Interviewer: The target is an archaeal YgiT-type zinc finger domain protein: MECYYCKGAMVRGKTTYTMNGRGYHLLIDEVPAWICQQCGEVYFEGEEVDIIQDLIKTIDSKLAKAQLAKPKPPT

The starting antibody Fv, each chain numbered sequentially, is: VH: EVQLLESGGGLVQPGGSLRLSCAASGFTFRIKDFNWVRQAPGKGLEWVSSIEDDGGITYYADSLKGRFTISRDNSKNTLYLQMNSLRAEDTAVYYCARAGQVILVIWGQGTLVTVSS VL: QSVLTQPPSASGTPGQRVTISCTGTSSEIGGFGTISWYQQLPGTAPKLLIYGDDIDMSGVPNRFSGSKSGTSASLAISGLRSEDFADYYCGTLSRSAFTYVFGGGTRLEIK

Predicted structure:
Amino acid sequence: MECYYCKGAMVRGKTTYTMNGRGYHLLIDEVPAWICQQCGEVYFEGEEVDIIQDLIKTIDSKLAKAQLAKPKPPT
Amino acid sequence: EVQLLESGGGLVQPGGSLRLSCAASGFTFRIKDFNWVRQAPGKGLEWVSSIEDDGGITYYADSLKGRFTISRDNSKNTLYLQMNSLRAEDTAVYYCARAGQVILVIWGQGTLVTVSS
Amino acid sequence: QSVLTQPPSASGTPGQRVTISCTGTSSEIGGFGTISWYQQLPGTAPKLLIYGDDIDMSGVPNRFSGSKSGTSASLAISGLRSEDFADYYCGTLSRSAFTYVFGGGTRLEIK
Repeated sequence: MECYYCKGAMVRGKTTYTMNGRGYHLLIDEVPAWICQQCGEVYFEGEEVDIIQDLIKTIDSKLAKAQLAKPKPPT
Repeated sequence: EVQLLESGGGLVQPGGSLRLSCAASGFTFRIKDFNWVRQAPGKGLEWVSSIEDDGGITYYADSLKGRFTISRDNSKNTLYLQMNSLRAEDTAVYYCARAGQVILVIWGQGTLVTVSS
Repeated sequence: QSVLTQPPSASGTPGQRVTISCTGTSSEIGGFGTISWYQQLPGTAPKLLIYGDDIDMSGVPNRFSGSKSGTSASLAISGLRSEDFADYYCGTLSRSAFTYVFGGGTRLEIK
């Protein structure tokens, strides 16, 4: 597999997925990915993307319920 | 070729200000997170600041809070570090680095900032 | 100072194998997730040597290898050569503040 950006070799490995959601930061360790040995670009396959998206949906749903149960913060 | 080139370093007096630039080429700048890392003479690497791809979220080392501002201009493929209220301990080579997820994968060659009377 | 602890120096003779350790000092940081290794040759910028635990970057000889167990990581260099004289840093993302952290660095000398 060849890197889209730099044409470097892609290898199968693991990395930490990160993103910022509403009211949280998400880190998922040990996520399978393709990693460019030249420029460090990371590619996640559809299976990993689907799992991550399901986790995000679950987190967002549970945080919405938790916020409804909290006292409203000052503005 | 993916490249980062810092500029804007120089000699400045304590209390002064300086703006560093990092020009990026060979990748899509607006979809990448960037960092500033510094190294005082004879010392180790110290992370300074990071900015996410859309500029909406920035992070700073606690010791620098309020004095430094990271920013980016995606139309110019350029990362900035505005440094105010400079102190002698800010003397260092300043590197810009592109993050791949949580790893600093591409580094510039650095620009020297010297804070001295 | 650094939440990642490295020995300040290491040494070996040509052809030998050395390891450089990187250990987390607290449960918050602890080297979980992706720990990477950076090489800084004298007078040059750092470069990424090992992506995450064990992926050698392009142009890195296969005698360089990384490994991780729990909150500790190791950089192993076999078949030491004089060109391996450099400072080596581990680095990771701090979990509590989303701030990046480096180890204090290890100077490798070839005797």

Designer: All structures and outcomes here are computed predictions, with no binding measured.

Interviewer: Does heavy-chain I31M/R98K with light-chain G33L/Y51D bind more tightly than the starting parent?

Designer: No, far less tightly, by prediction, and without a reliable pose. In the parent, CDR-H3 Arg98 pairs with target Glu41 and hydrogen-bonds to Cys39's backbone, while framework Tyr51 engages target Thr15 and Ile35. Lysine's geometry or aspartate's shorter reach may be responsible.

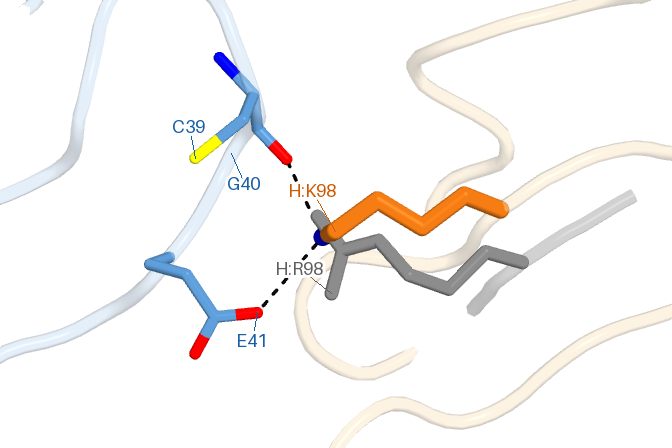
Heavy-chain R98K near target Cys39 and Glu41, with old side chains gray, new ones orange and target residues blue. Dashes in these pictures mark polar contacts in a single prediction; a bond that most other predictions lack is treated as absent in the text.

Interviewer: Should heavy-chain G100T/V105T with light-chain D56R be avoided?

Designer: Yes, predicted binding drops sharply, leaving placement uncertain. CDR-H3 Gly100 grazes target Gly40, and Val105 rests on Cys39 and Gly40. CDR-L2 Asp56 bonds to target Gln37 through its backbone, so these contacts identify no culprit.

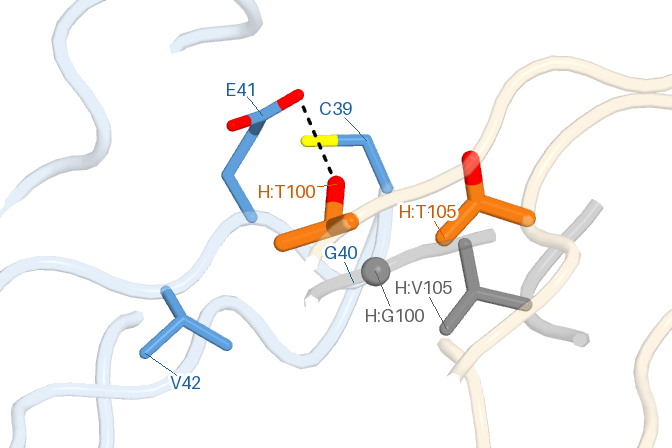
Heavy-chain G100T/V105T beside target Cys39 through Val42.

Interviewer: Is heavy-chain K32R with light-chain G33R/S58N/F98N a stronger or weaker candidate?

Designer: Much weaker, the prediction suggests, with no settled pose. The edits replace Lys32's salt bridge to target Glu41, Ser58's fit against target Gln37 and Phe98's packing on target His25 and Leu27. Asparagine probably covers that last patch poorly.

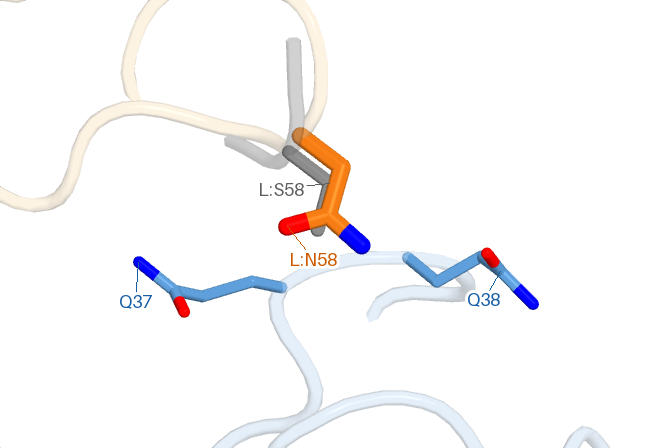
Light-chain S58N beside target Gln37 and Gln38.

Interviewer: Does heavy-chain Q101L/V102I with light-chain G33T/R95S compromise binding?

Designer: Yes, severely in the prediction, which cannot place it. CDR-H3 Gln101 lies against target Val42. CDR-L3 Arg95 covers target Leu27 and pairs with Asp29, for which serine lacks both length and charge.

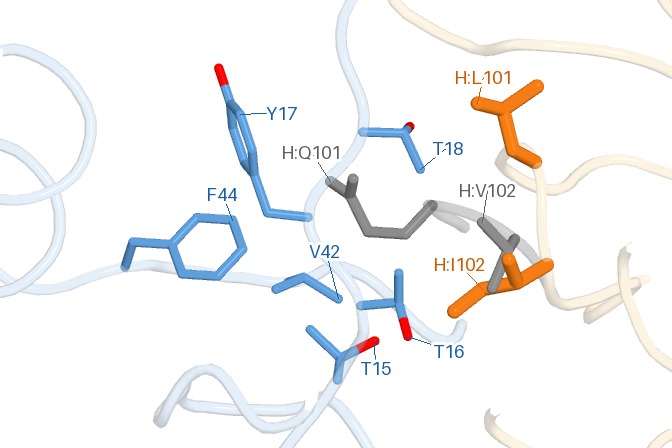
Heavy-chain Q101L/V102I overlaid on the parent's pose, near target Thr18 and Val42.

Interviewer: Does heavy-chain G100R with light-chain Y51K/I55V raise, lower or preserve binding?

Designer: It lowers predicted binding greatly, and docking is unresolved. Tyr51 and CDR-L2 Ile55 both cover target Ile35, so the edits may strip nonpolar contact. Arginine could also crowd target Gly40.

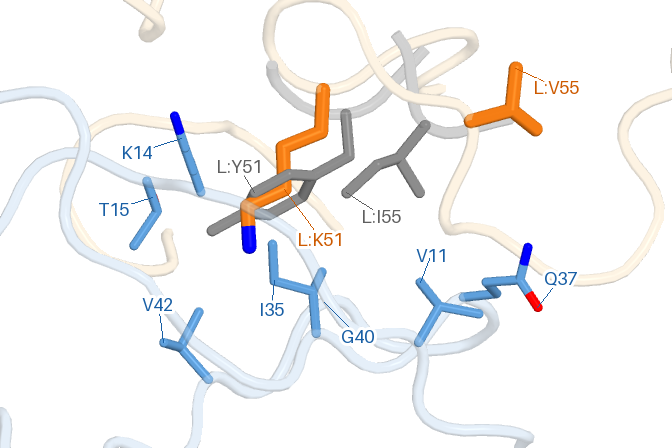
Light-chain Y51K/I55V overlaid on the parent's pose, near target Val11, Thr15 and Ile35.

Interviewer: Does heavy-chain Q101I with light-chain Y51I/R95L bind more tightly?

Designer: No, predicted binding is far weaker, with no trustworthy pose. These nonpolar side chains cannot reproduce Tyr51's hydrogen bond to target Thr15 or Arg95's salt bridge to target Asp29.

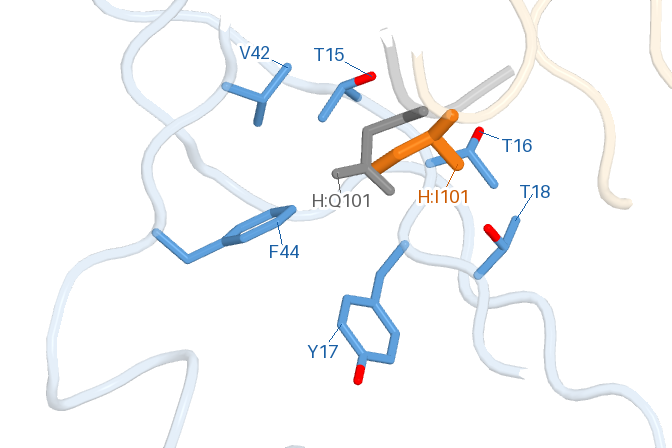
Heavy-chain Q101I near target Thr18, Val42 and Phe44.

Interviewer: Should heavy-chain I31F with light-chain Y51D/D53E be avoided?

Designer: Yes, modelled binding falls steeply and the pose is indeterminate. Ile31 only brushes target Tyr5. Tyr51's ring goes again, and Glu53 retains Asp53's negative charge, potentially unfavorable near target Glu30.

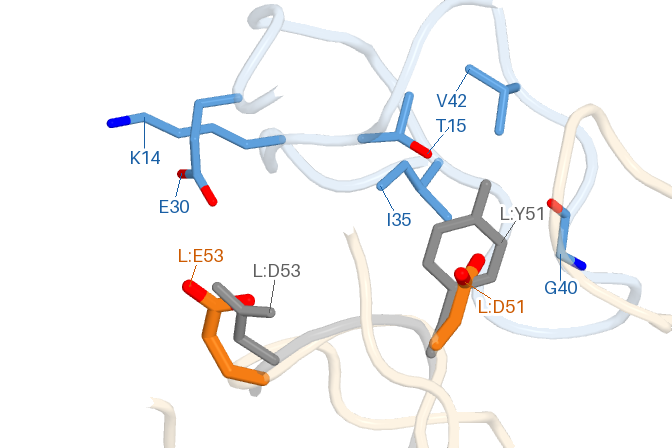
Light-chain Y51D/D53E near target Thr15, Glu30 and Ile35.

Interviewer: Is heavy-chain I57Y/V102T with light-chain F98Y stronger or weaker?

Designer: Stronger, by prediction, so it becomes the parent. CDR-H2 Tyr57 keeps contact with target Asn20, CDR-H3 Thr102 settles against target Thr18, and CDR-L3 Tyr98 still covers target His25 and Leu27. Light-chain Arg95 gains a hydrogen bond to target Thr16 as Thr34 loses one. Added hydroxyls may suit this partly polar surface, though no edit is isolated.

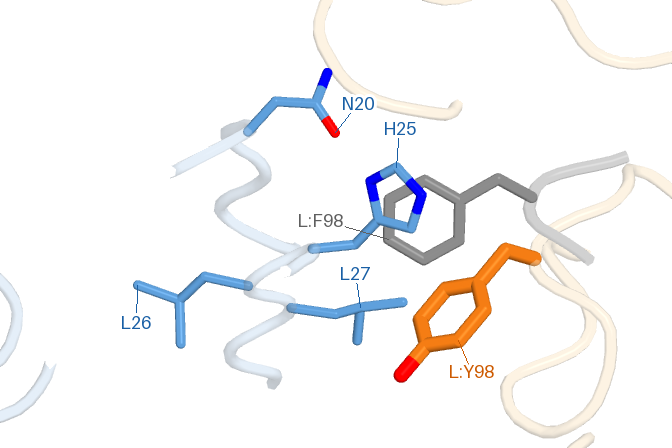
Light-chain F98Y beside target His25 and Leu27.

Interviewer: Does heavy-chain F27I with light-chain M57Q/L93I compromise binding?

Designer: Yes, the predicted loss is large, with no dependable pose. Phe27 has no lasting target contact, Met57 leans on target Gln37 and Leu93 on target Leu27. These contacts don't explain so large a drop.

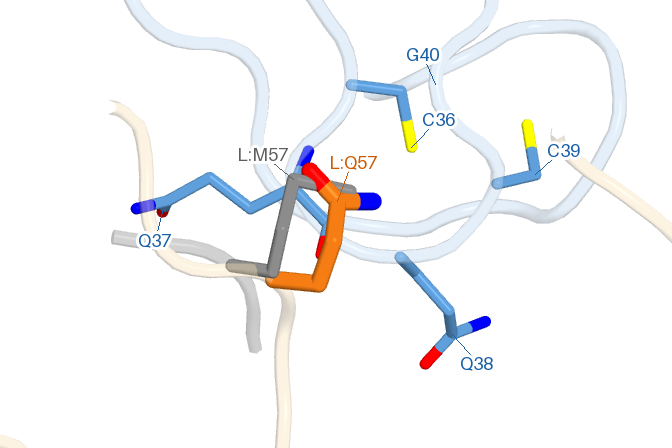
Light-chain M57Q near target Gln37 and Gln38.

Interviewer: Does light-chain D56P/L93F/R95Y raise, lower or preserve binding?

Designer: It lowers predicted binding drastically, leaving the complex uncertain. Tyrosine forfeits Arg95's charge pairing with target Asp29, phenylalanine adds bulk by target Leu27, and proline may distort the backbone that meets target Gln37.

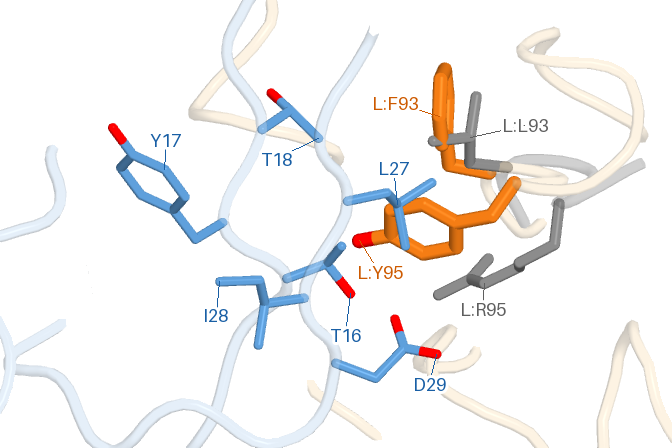
Light-chain L93F/R95Y overlaid on the parent's pose, near target Leu27 and Asp29.

Interviewer: Does heavy-chain I31K/V105T with light-chain S94D bind more tightly?

Designer: Yes, more tightly in the prediction, making it the parent. Positions 31 and 94 make no persistent target contact before or after, and Thr105 keeps target Gly40 but not Cys39. The pose moves: heavy-chain Asp33 now hydrogen-bonds to target Asn20 in place of Glu52 and Tyr59, and heavy-chain Thr28 bonds to target Tyr5. The gain may come from this repositioning.

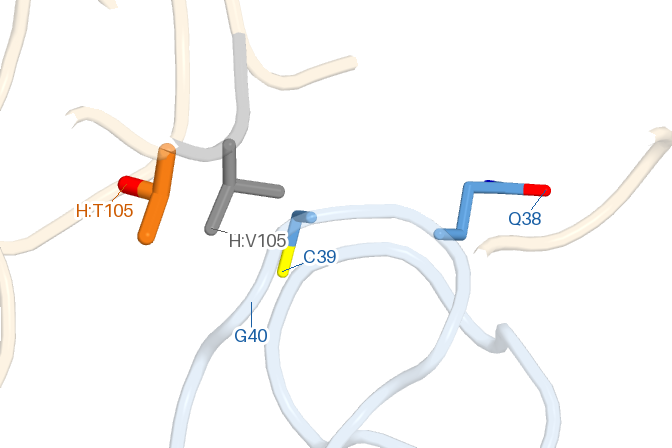
Heavy-chain V105T beside target Cys39 and Gly40.

Interviewer: Should heavy-chain E52N/I106D with light-chain Y51I/I55E be avoided?

Designer: Yes, expected binding plunges and no clear pose emerges. Glu52 contacts target Asn20 and His25, Ile106 sits on target Cys39, and Tyr51 on target Ile35. Carboxylates beside those nonpolar spots may be costly.

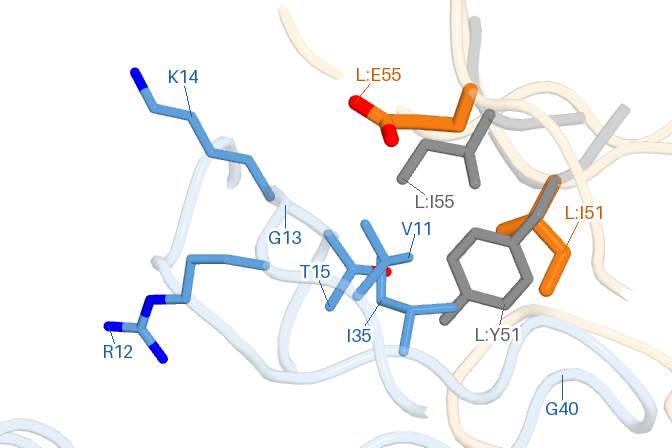
Light-chain Y51I/I55E near target Val11, Thr15 and Ile35.

Interviewer: Is heavy-chain D33I/R98G with light-chain Y51L/L93Q stronger or weaker?

Designer: Far weaker, it seems from the prediction, and not reliably docked. The edits remove the side chains that bond to target Asn20, Glu41 and Thr15, any of which could matter.

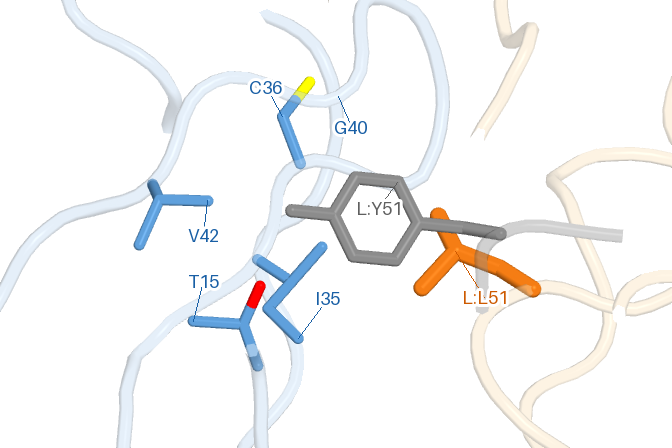
Light-chain Y51L near target Thr15 and Ile35.

Interviewer: Does heavy-chain G100T with light-chain T34E/D56R compromise binding?

Designer: Yes, heavily by prediction, with placement unresolved. Gly100 has no stable target contact here, while CDR-L1 Thr34 hydrogen-bonds to target Thr16 and Asp56's backbone to target Gln37. The cause is unclear.

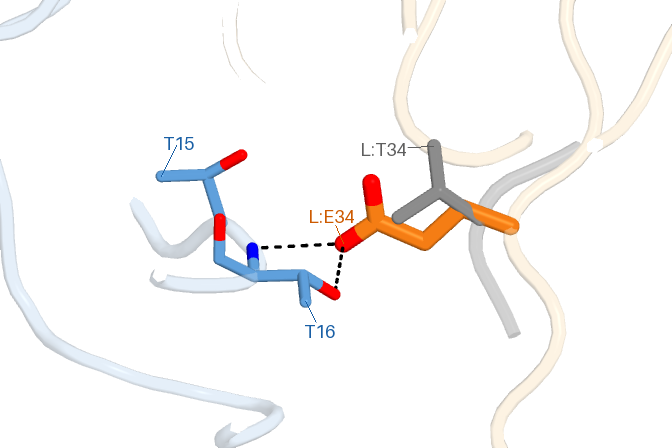
Light-chain T34E beside target Thr15 and Thr16.

Interviewer: Does heavy-chain Y59N with light-chain R95Y/Y98S raise, lower or preserve binding?

Designer: It lowers predicted binding substantially. Asn59 loses Tyr59's hydrogen bond to target His25, and Ser98 only skims that histidine. Tyr95 keeps target Leu27 but trades the Asp29 salt bridge for a hydrogen bond. Both rings and charge probably matter here.

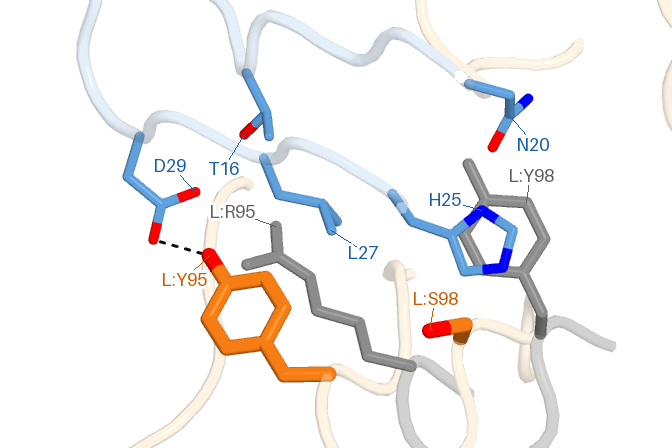
Light-chain R95Y/Y98S near target His25, Leu27 and Asp29.

Interviewer: Does heavy-chain T28G/E52S/G100T with light-chain T34E bind more tightly?

Designer: Yes, tighter binding is predicted, and it becomes the parent. Gly28 and Ser52 give up hydrogen bonds to target Tyr5 and His25. But Thr100 nestles against target Gly40, Glu41 and Val42, and Glu34 bonds to target Thr15 and Thr16's backbone. Heavy-chain Tyr57 reaches the target backbone at Gly21 and Gly23, perhaps given room by the smaller Ser52. G100T and T34E fared badly alongside D56R, so either that arginine hurts or they need these new partners.

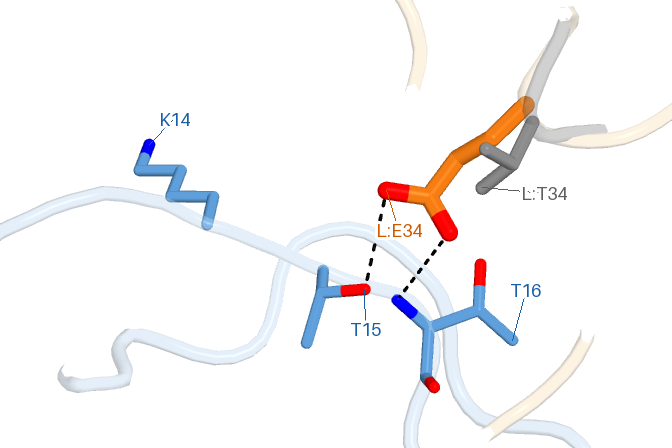
Light-chain T34E near target Lys14, Thr15 and Thr16.

Interviewer: Should heavy-chain R98S with light-chain S58Y/Y98P be avoided?

Designer: Yes, computed binding drops markedly. Ser98 loses Arg98's links to target Cys39 and Glu41. Tyr58 keeps the backbone pairing with target Gln37 but drops serine's additional hydrogen bond, and Pro98 keeps target His25 but loses Leu27. The lost salt bridge plausibly contributes.

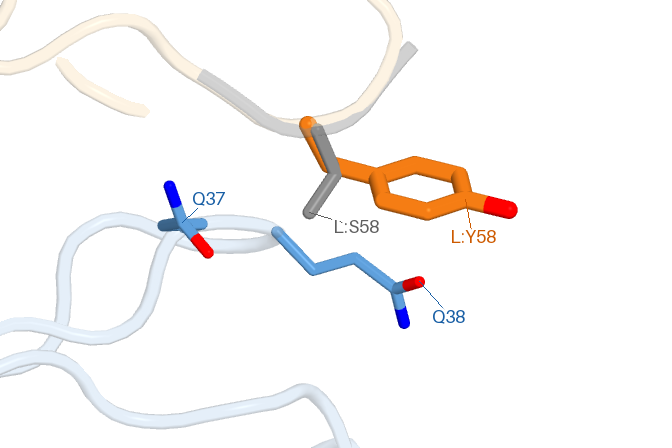
Light-chain S58Y against target Gln37 and Gln38.

Interviewer: Which design is best overall?

Designer: The one carrying heavy-chain T28G/I31K/E52S/I57Y/G100T/V102T/V105T and light-chain T34E/S94D/F98Y, predicted to bind far better than the start, with a confident interface: VH: EVQLLESGGGLVQPGGSLRLSCAASGFGFRKKDFNWVRQAPGKGLEWVSSISDDGGYTYYADSLKGRFTISRDNSKNTLYLQMNSLRAEDTAVYYCARATQTILTIWGQGTLVTVSS VL: QSVLTQPPSASGTPGQRVTISCTGTSSEIGGFGEISWYQQLPGTAPKLLIYGDDIDMSGVPNRFSGSKSGTSASLAISGLRSEDFADYYCGTLDRSAYTYVFGGGTRLEIK

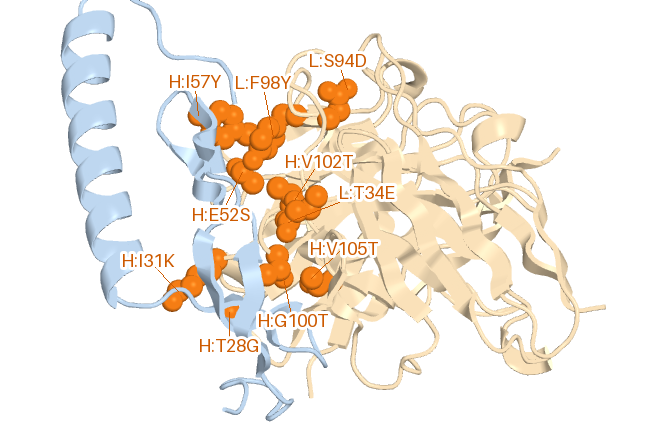
The final complex, target pale blue and binder pale orange, with side chains changed from the start as orange spheres.

Interviewer: What does this target want from a binder?

Designer: The predictions favor positive charges facing its acids: heavy-chain Lys32 and Arg98 at Glu41, and light-chain Arg95 at Asp29. They favor rings that pack and often hydrogen-bond too: heavy-chain Tyr57 and Tyr59 with light-chain Tyr98 around target Asn20, His25 and Leu27, and light-chain Tyr51 at target Thr15 and Ile35.

Polar partners suit target Asn20 (heavy-chain Asp33 and Asp53), Thr18 (heavy-chain Gln101), Thr15 (light-chain Glu34) and Gln37 (light-chain Ser58). Compact heavy-chain threonines at 100 and 105 fit against target Gly40, while heavy-chain Ile106 and light-chain Ile55 supply nonpolar cover for target Cys39 and Ile35.

The predictions argue against replacing heavy-chain Arg98 or light-chain Tyr51, Asp56 and Arg95, or removing the ring at light-chain 98. Every such variant fares much worse, although each also carries other edits.